# Designing a minibinder against a nitroreductase

The target is a nitroreductase from Actinomycetes.

Target sequence: MTPPPEPQPDLLALLRSVRATRWFTDDAVTEAEIAAIVEAARWTGSARNRQPWRLLIATDAAVRARLGGLGAYAGHLAAAPVVVALAVDRDLGGADASFDEGRLCQTIVLAAHALGLGSCPATIFPEDNVRAAADLLGVGPPWRVEHAIALGRPAPRPPRVTAVPTGRRAADEFAGPPRPTP

Starting binder: MTIRLLTDDDDELARRVARFVIEAYEKFERGDEDPATYRDGDEEVTIRLVGGSSKSTFLKVQVRGKNYIFEVR

This is the structural model for those sequences.
Amino acid sequence: MTPPPEPQPDLLALLRSVRATRWFTDDAVTEAEIAAIVEAARWTGSARNRQPWRLLIATDAAVRARLGGLGAYAGHLAAAPVVVALAVDRDLGGADASFDEGRLCQTIVLAAHALGLGSCPATIFPEDNVRAAADLLGVGPPWRVEHAIALGRPAPRPPRVTAVPTGRRAADEFAGPPRPTP
Amino acid sequence: MTIRLLTDDDDELARRVARFVIEAYEKFERGDEDPATYRDGDEEVTIRLVGGSSKSTFLKVQVRGKNYIFEVR
Repeated sequence: MTPPPEPQPDLLALLRSVRATRWFTDDAVTEAEIAAIVEAARWTGSARNRQPWRLLIATDAAVRARLGGLGAYAGHLAAAPVVVALAVDRDLGGADASFDEGRLCQTIVLAAHALGLGSCPATIFPEDNVRAAADLLGVGPPWRVEHAIALGRPAPRPPRVTAVPTGRRAADEFAGPPRPTP
Repeated sequence: MTIRLLTDDDDELARRVARFVIEAYEKFERGDEDPATYRDGDEEVTIRLVGGSSKSTFLKVQVRGKNYIFEVR
């Protein structure tokens, strides 16, 4: 007799527990870990299955630091041993490209978390920096690099005080049925 | 303690702001991680803690609209 499939409570807990990581150990991320993340990301859905993307894996310290200078909030890219840059073909992806990219990014984030790794996305901007990132990473039109993800093993972080809000809105504020049309 | 500029090749500006990097680092080490602002003549210099590793702390210096990444070991 085949037992019934088990619920996936570990997966839901994983979704609730992922947090951005900006403090990393000096330990390497293994090629096997990178390959596992890349394979999970490769199965991300996209509009009409266009798959308008490539991942570029940067491990060279100079490349990571230079990417870190290409956005007001991208500096943590320099701190991680690996940066996964997201190259998006906007001609192929069309109006759906940004939404599809967000799905890809979150898949990478969750896959890293599932392996016990930490990650933190970054935005590359403005347009001159987007072009500089593409040039640095050796891609050209139609490819654009507007986002990258810092990836590494999480390190303990000193206690701090911050003005940035934490937590989440209440569930009934966040979700509910649509209001009926009068 | 070693301070190293990781972005750009030049260096006159980086050398001028290095003292502020030291001061900001000490502030961040004490647990005050709000951005630090300094003046160098007419220039406003803003320094933010952006991340770290086991051996290093990474700071972003913004001045004249440019971002520089420094590593402090």

All structures and binding outcomes here are computed predictions, untested by experiment.

## Round 1

Does N67T make a stronger binder than the starting design?

Prediction: No, a far weaker one. Binder Asn67, in strand 5, rests against target Gly69, which threonine only grazes. The shorter, branched side chain probably lacks the reach. The starting design remains the template, the best design so far, on which each round builds.

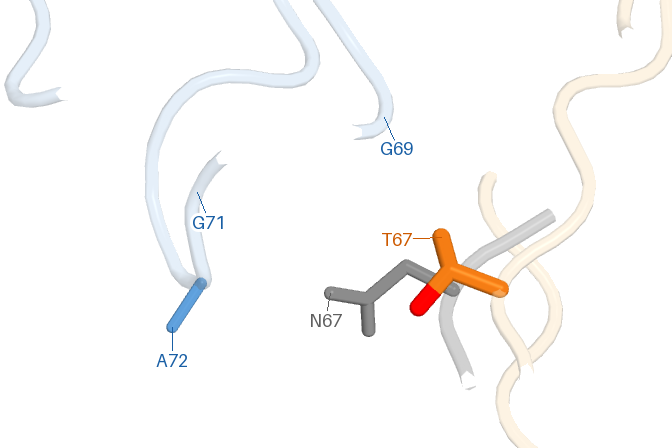
N67T near target Gly69, Gly71 and Ala72, with the old side chain gray, the new one orange and target residues blue. In every panel, a dashed line is a polar contact in that particular model; a bond that most other predictions lack is treated as absent in the text.

## Round 2

Is complex formation favored or disfavored by G52D?

Prediction: Strongly disfavored. Binder Gly52, in strand 3, forms backbone-to-backbone hydrogen bonds with target Arg22 and Phe24. The aspartate variant cannot be placed reliably, so its contacts are unknown. Such close backbone pairing may leave no room for a side chain. Glycine stays.

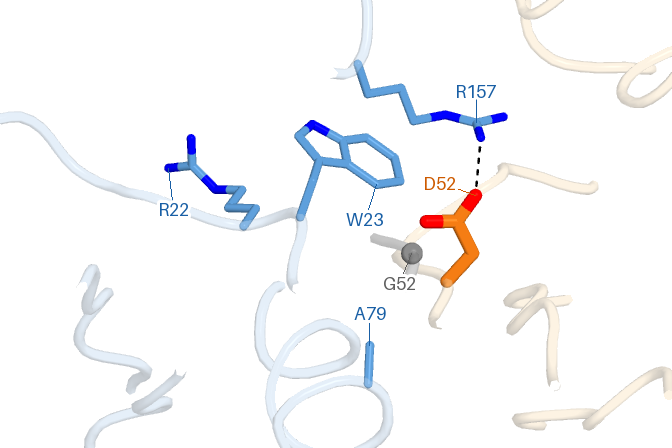
G52D with target Arg22, Trp23, Ala79 and Arg157.

## Round 3

Do E33D and I69E together damage the interface?

Prediction: Yes, binding likely suffers. In a binder loop, Asp33 preserves Glu33's salt bridges to target Arg157 and Arg160. In strand 5, binder Ile69 lies against target Gly68, whereas Glu69 hydrogen-bonds to the backbone of target Gly75.

Other contacts shift, and binder Ser53 and Lys60 lose their hydrogen bonds to the target. Placing a charge against this uncharged surface may be costly, but neither substitution is tested alone. Both are dropped.

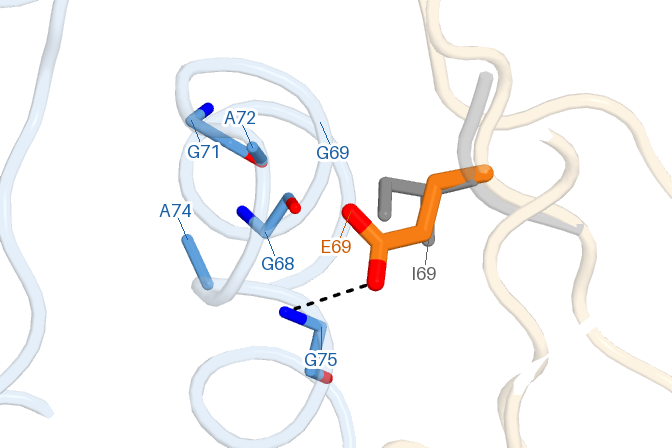
I69E near target Gly68, Gly69 and Gly75, with the old binder overlaid on the new pose.

## Round 4

Does combining S53T and S54T sacrifice binding strength?

Prediction: No, strength improves. Binder residue 53, in strand 3, hydrogen-bonds to target Asp26 as either serine or threonine. In the adjoining loop, binder Thr54 retains serine's backbone pairing with target Phe24, adds packing against target Thr25, and bonds to the side chain of target Asp26 instead of its backbone. Binder Ile69 also gains contact with target Gly69.

Threonine keeps the hydroxyl and adds a methyl group, which may fill space and steady the turn. The credit belongs to the pair, and both enter the template.

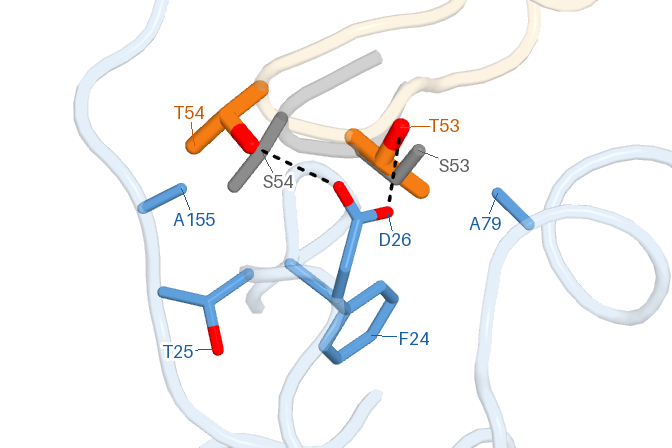
S53T and S54T beside target Phe24, Thr25 and Asp26.

## Round 5

Is the D34E variant a stronger binder than the template?

Prediction: No, about equivalent. Binder loop residue Asp34 only brushes target Val161 and Thr162, and glutamate finds no lasting contact. Lengthening this peripheral acid seems to offer little, so the template stands.

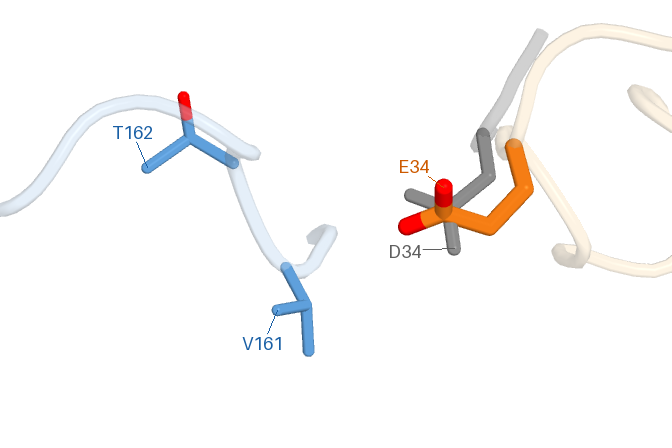
D34E near target Val161 and Thr162.

## Round 6

Do D32E and N67Y together favor or disfavor complex formation?

Prediction: They disfavor it. Binder loop residue 32 has no stable target partner in either form. Binder Asn67 touches target Gly69 and hydrogen-bonds to its backbone in this template, while Tyr67 instead lies against target Gly71 and Ala72.

Binder Glu33 also loses its salt bridge to target Arg157 and its packing against target Arg160, which binder Leu49 now touches. The lost polar contacts may explain the decline, but this round cannot separate the substitutions. Neither is kept.

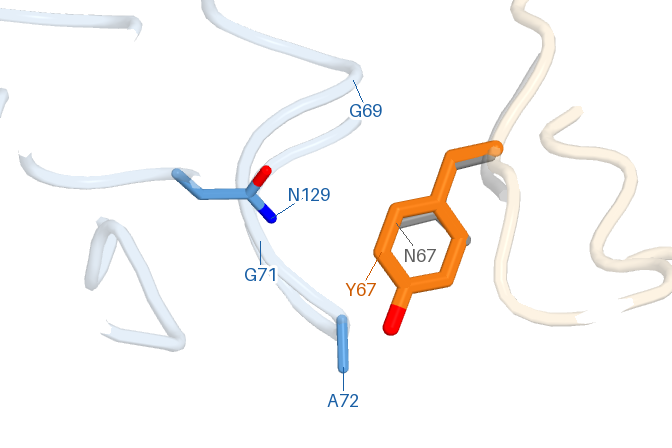
N67Y with target Gly69, Gly71, Ala72 and Asn129.

## Round 7

Does D32E alone harm the interface?

Prediction: No, binding likely holds. Binder Asp32 has no steady partner, and Glu32 merely skims target Val161. This suggests that the previous decline comes from N67Y or from the combination. The template is unchanged.

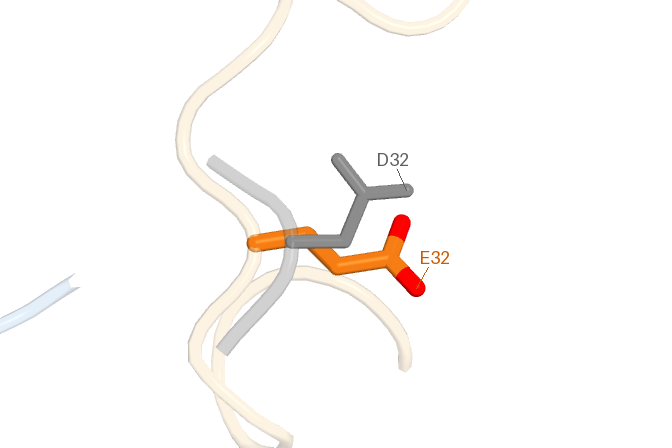
D32E, with no target residue close enough to be drawn.

## Round 8

Does G31Y cost binding strength?

Prediction: Yes, a great deal. Binder loop residue Gly31 forms a backbone-to-backbone hydrogen bond with target Val161, whereas tyrosine loses the bond and hardly meets that residue. Glycine probably permits a loop shape or close approach that tyrosine cannot, and it stays.

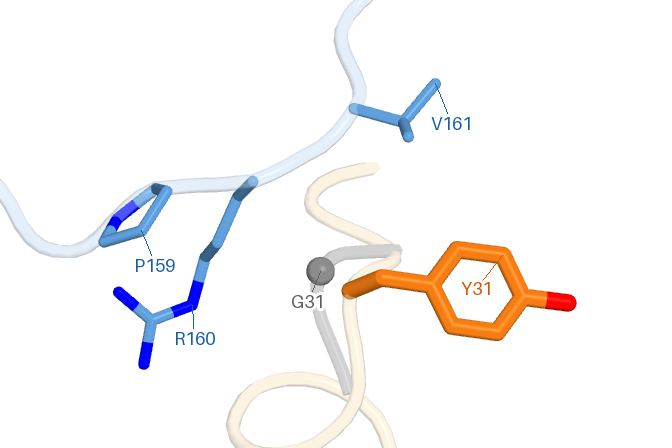
G31Y beside target Pro159, Arg160 and Val161.

## Round 9

Does the K60Q variant bind more strongly than the template?

Prediction: Yes, more strongly. Binder Lys60, in strand 4, presses against target Ala72 and hydrogen-bonds to its backbone. Glutamine keeps the bond without the packing. Elsewhere, binder Val50 gains contact with target His76, and binder Ile69 loses contact with target Gly69.

A neutral amide may be easier to bury here than a charged amine, though the contacts alone do not explain the gain. K60Q joins the template.

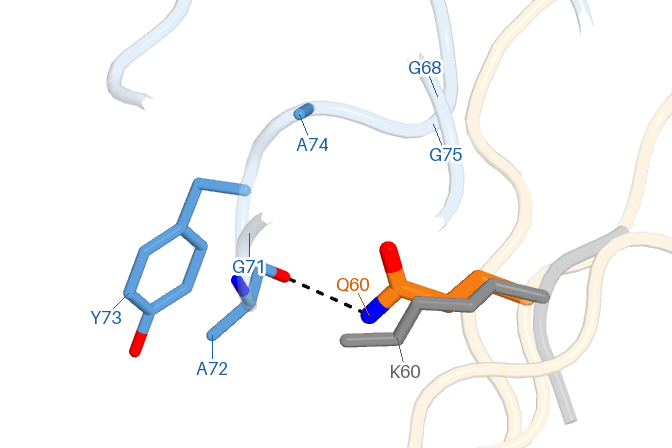
K60Q near target Ala72, Tyr73, Ala74 and Gly75.

## Round 10

Is association with the target favored or disfavored by G52M?

Prediction: Heavily disfavored. Binder Met52 packs against target Trp23 and retains the backbone bond to target Phe24, but loses glycine's bond to target Arg22. Binder Asn67 also loses a hydrogen bond to the backbone of target Gly71. Both charged and hydrophobic replacements fare badly at position 52, suggesting a limit on space or backbone shape. Gly52 is retained.

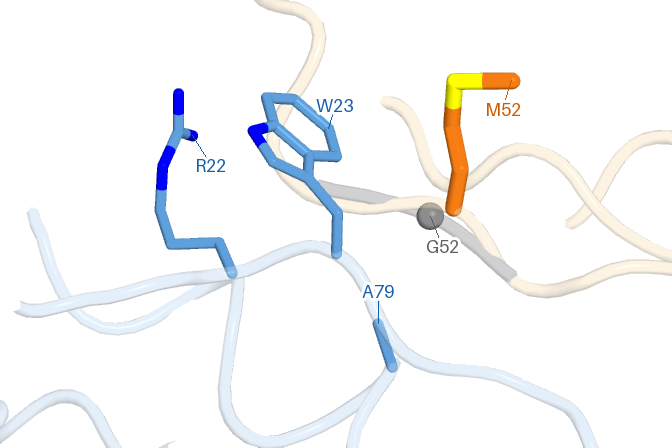
G52M with target Arg22, Trp23 and Ala79.

## Round 11

Would G51K damage the interface?

Prediction: Yes, binding likely suffers severely. Binder residue 51, in strand 3, makes only glancing contact with target Trp23 and Ala79 as either glycine or lysine. With lysine, however, binder Gly52 and Thr54 lose their backbone bonds to target Arg22 and Phe24, respectively, and binder Glu33 loses its salt bridge to target Arg157. The added bulk plausibly displaces the strand, so Gly51 stays.

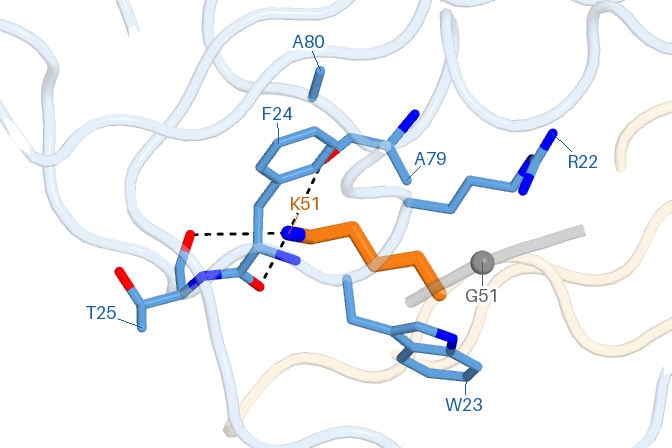
G51K among target Arg22, Trp23, Phe24 and Ala79.

## Round 12

Do E29Q and T53I together sacrifice binding strength?

Prediction: Yes, strength is lost. Binder Glu29, in helix 1, forms a salt bridge with target Arg160, while neutral glutamine holds no contact. Binder Thr53 touches the target only lightly in this template, and isoleucine packs against target Phe24, Thr25, Asp26 and Pro81. Binder Thr54 gains contacts with target Asp26 as binder Lys55 loses its packing there.

The missing salt bridge may outweigh the added packing, but either substitution could be responsible. Neither is carried forward.

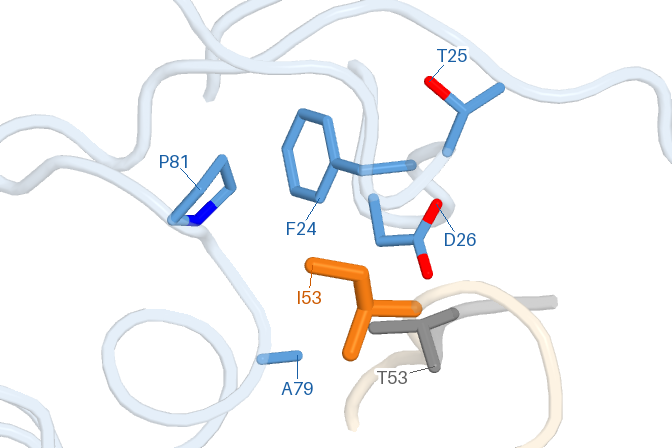
T53I beside target Phe24, Thr25, Asp26 and Pro81.

## Round 13

Is the variant with D34E and N67Y a stronger binder than the template?

Prediction: No, roughly equivalent. Binder residue 34 stays at the fringe, near target Ala163. Binder Tyr67 again lies against target Gly71 and Ala72, replacing asparagine's contact with target Gly69 and its bond to the Gly71 backbone.

Unlike in round 6, binder Glu33 keeps its salt bridges. Tyrosine seems tolerable in some settings, although both the template and the accompanying substitution differ here. The template stands.

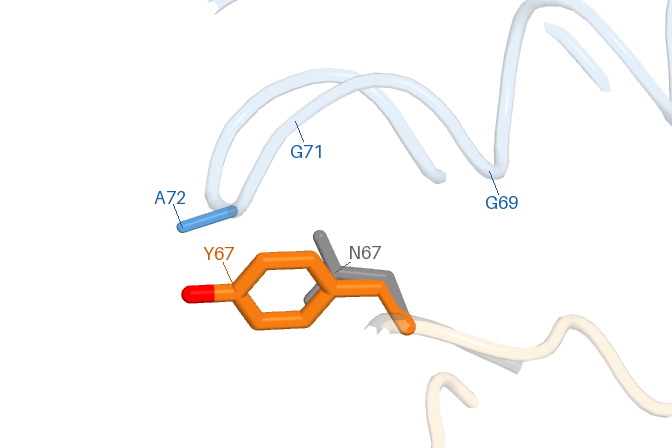
N67Y near target Gly69, Gly71 and Ala72.

## Round 14

Does F58L favor or disfavor complex formation?

Prediction: Neither; formation is essentially unaffected. In strand 4, binder Phe58 and its leucine replacement both cover target Ala78 and Ala79, so a smaller hydrophobic group appears sufficient. Contacts from binder Leu6 to target Ala65, Val50 to target His76 and Thr54 to target Asp26 lapse without evident cost. Phe58 remains.

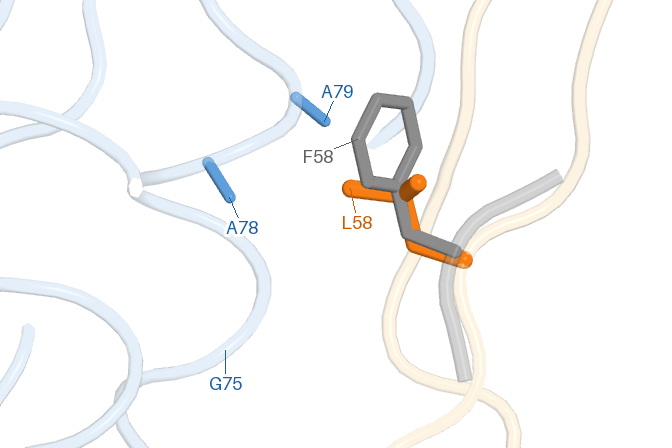
F58L with target Gly75, Ala78 and Ala79.

## Round 15

Does D34E alone harm the interface of the current template?

Prediction: No, binding likely holds. Binder Asp34 grazes target Ala163, and Glu34 grazes target Thr162 instead. As in round 5, either acid seems acceptable at this edge, and Asp34 stays.

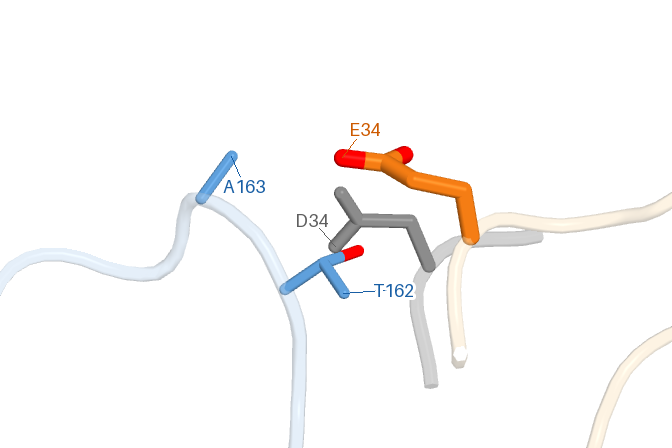
D34E near target Thr162 and Ala163.

## Round 16

Does E71R give up binding strength?

Prediction: No, strength is about the same. Binder residue 71, in strand 5, makes no lasting target contact as glutamate or arginine, which probably explains why reversing its charge matters little. The substitution is not adopted.

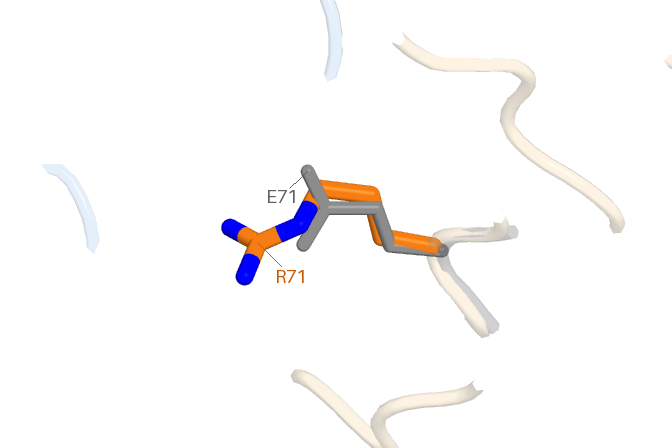
E71R, with no target residue close enough to be drawn.

## The resulting design

The best design is the round 9 template, carrying S53T, S54T and K60Q. It is predicted to bind far better than the start, with a confidently modeled interface.

Final binder: MTIRLLTDDDDELARRVARFVIEAYEKFERGDEDPATYRDGDEEVTIRLVGGTTKSTFLQVQVRGKNYIFEVR

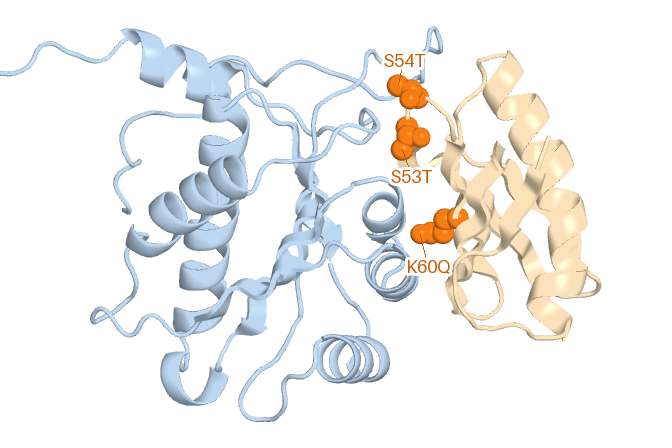
The whole final complex, with the target pale blue, the binder pale orange and the side chains changed by S53T, S54T and K60Q as orange spheres.

## What this target wants from a binder

The predictions favor close backbone pairing: binder Gly52 and Thr54 with target Arg22 and Phe24, and binder Gly31 with target Val161. Every replacement tried at binder Gly31, Gly51 or Gly52 brings a large predicted loss, so side chains there are best avoided. Threonines at binder positions 53 and 54 are favored as a pair.

Along target Gly68 to Ala79, a stretch rich in small residues, the models favor uncharged partners. Binder Gln60 and Asn67 offer amides to the target backbone, while Val50, Ile69 and phenylalanine or leucine at 58 supply hydrophobic packing. At binder position 67, threonine is strongly disfavored and tyrosine shows no benefit. Glutamate at 69 is suspect, though tested only in a pair.

The predictions also favor keeping binder Glu29 and Glu33 facing the positive patch of target Arg157 and Arg160. The substitutions tried alone at peripheral binder positions 32, 34 and 71 leave predicted binding about the same.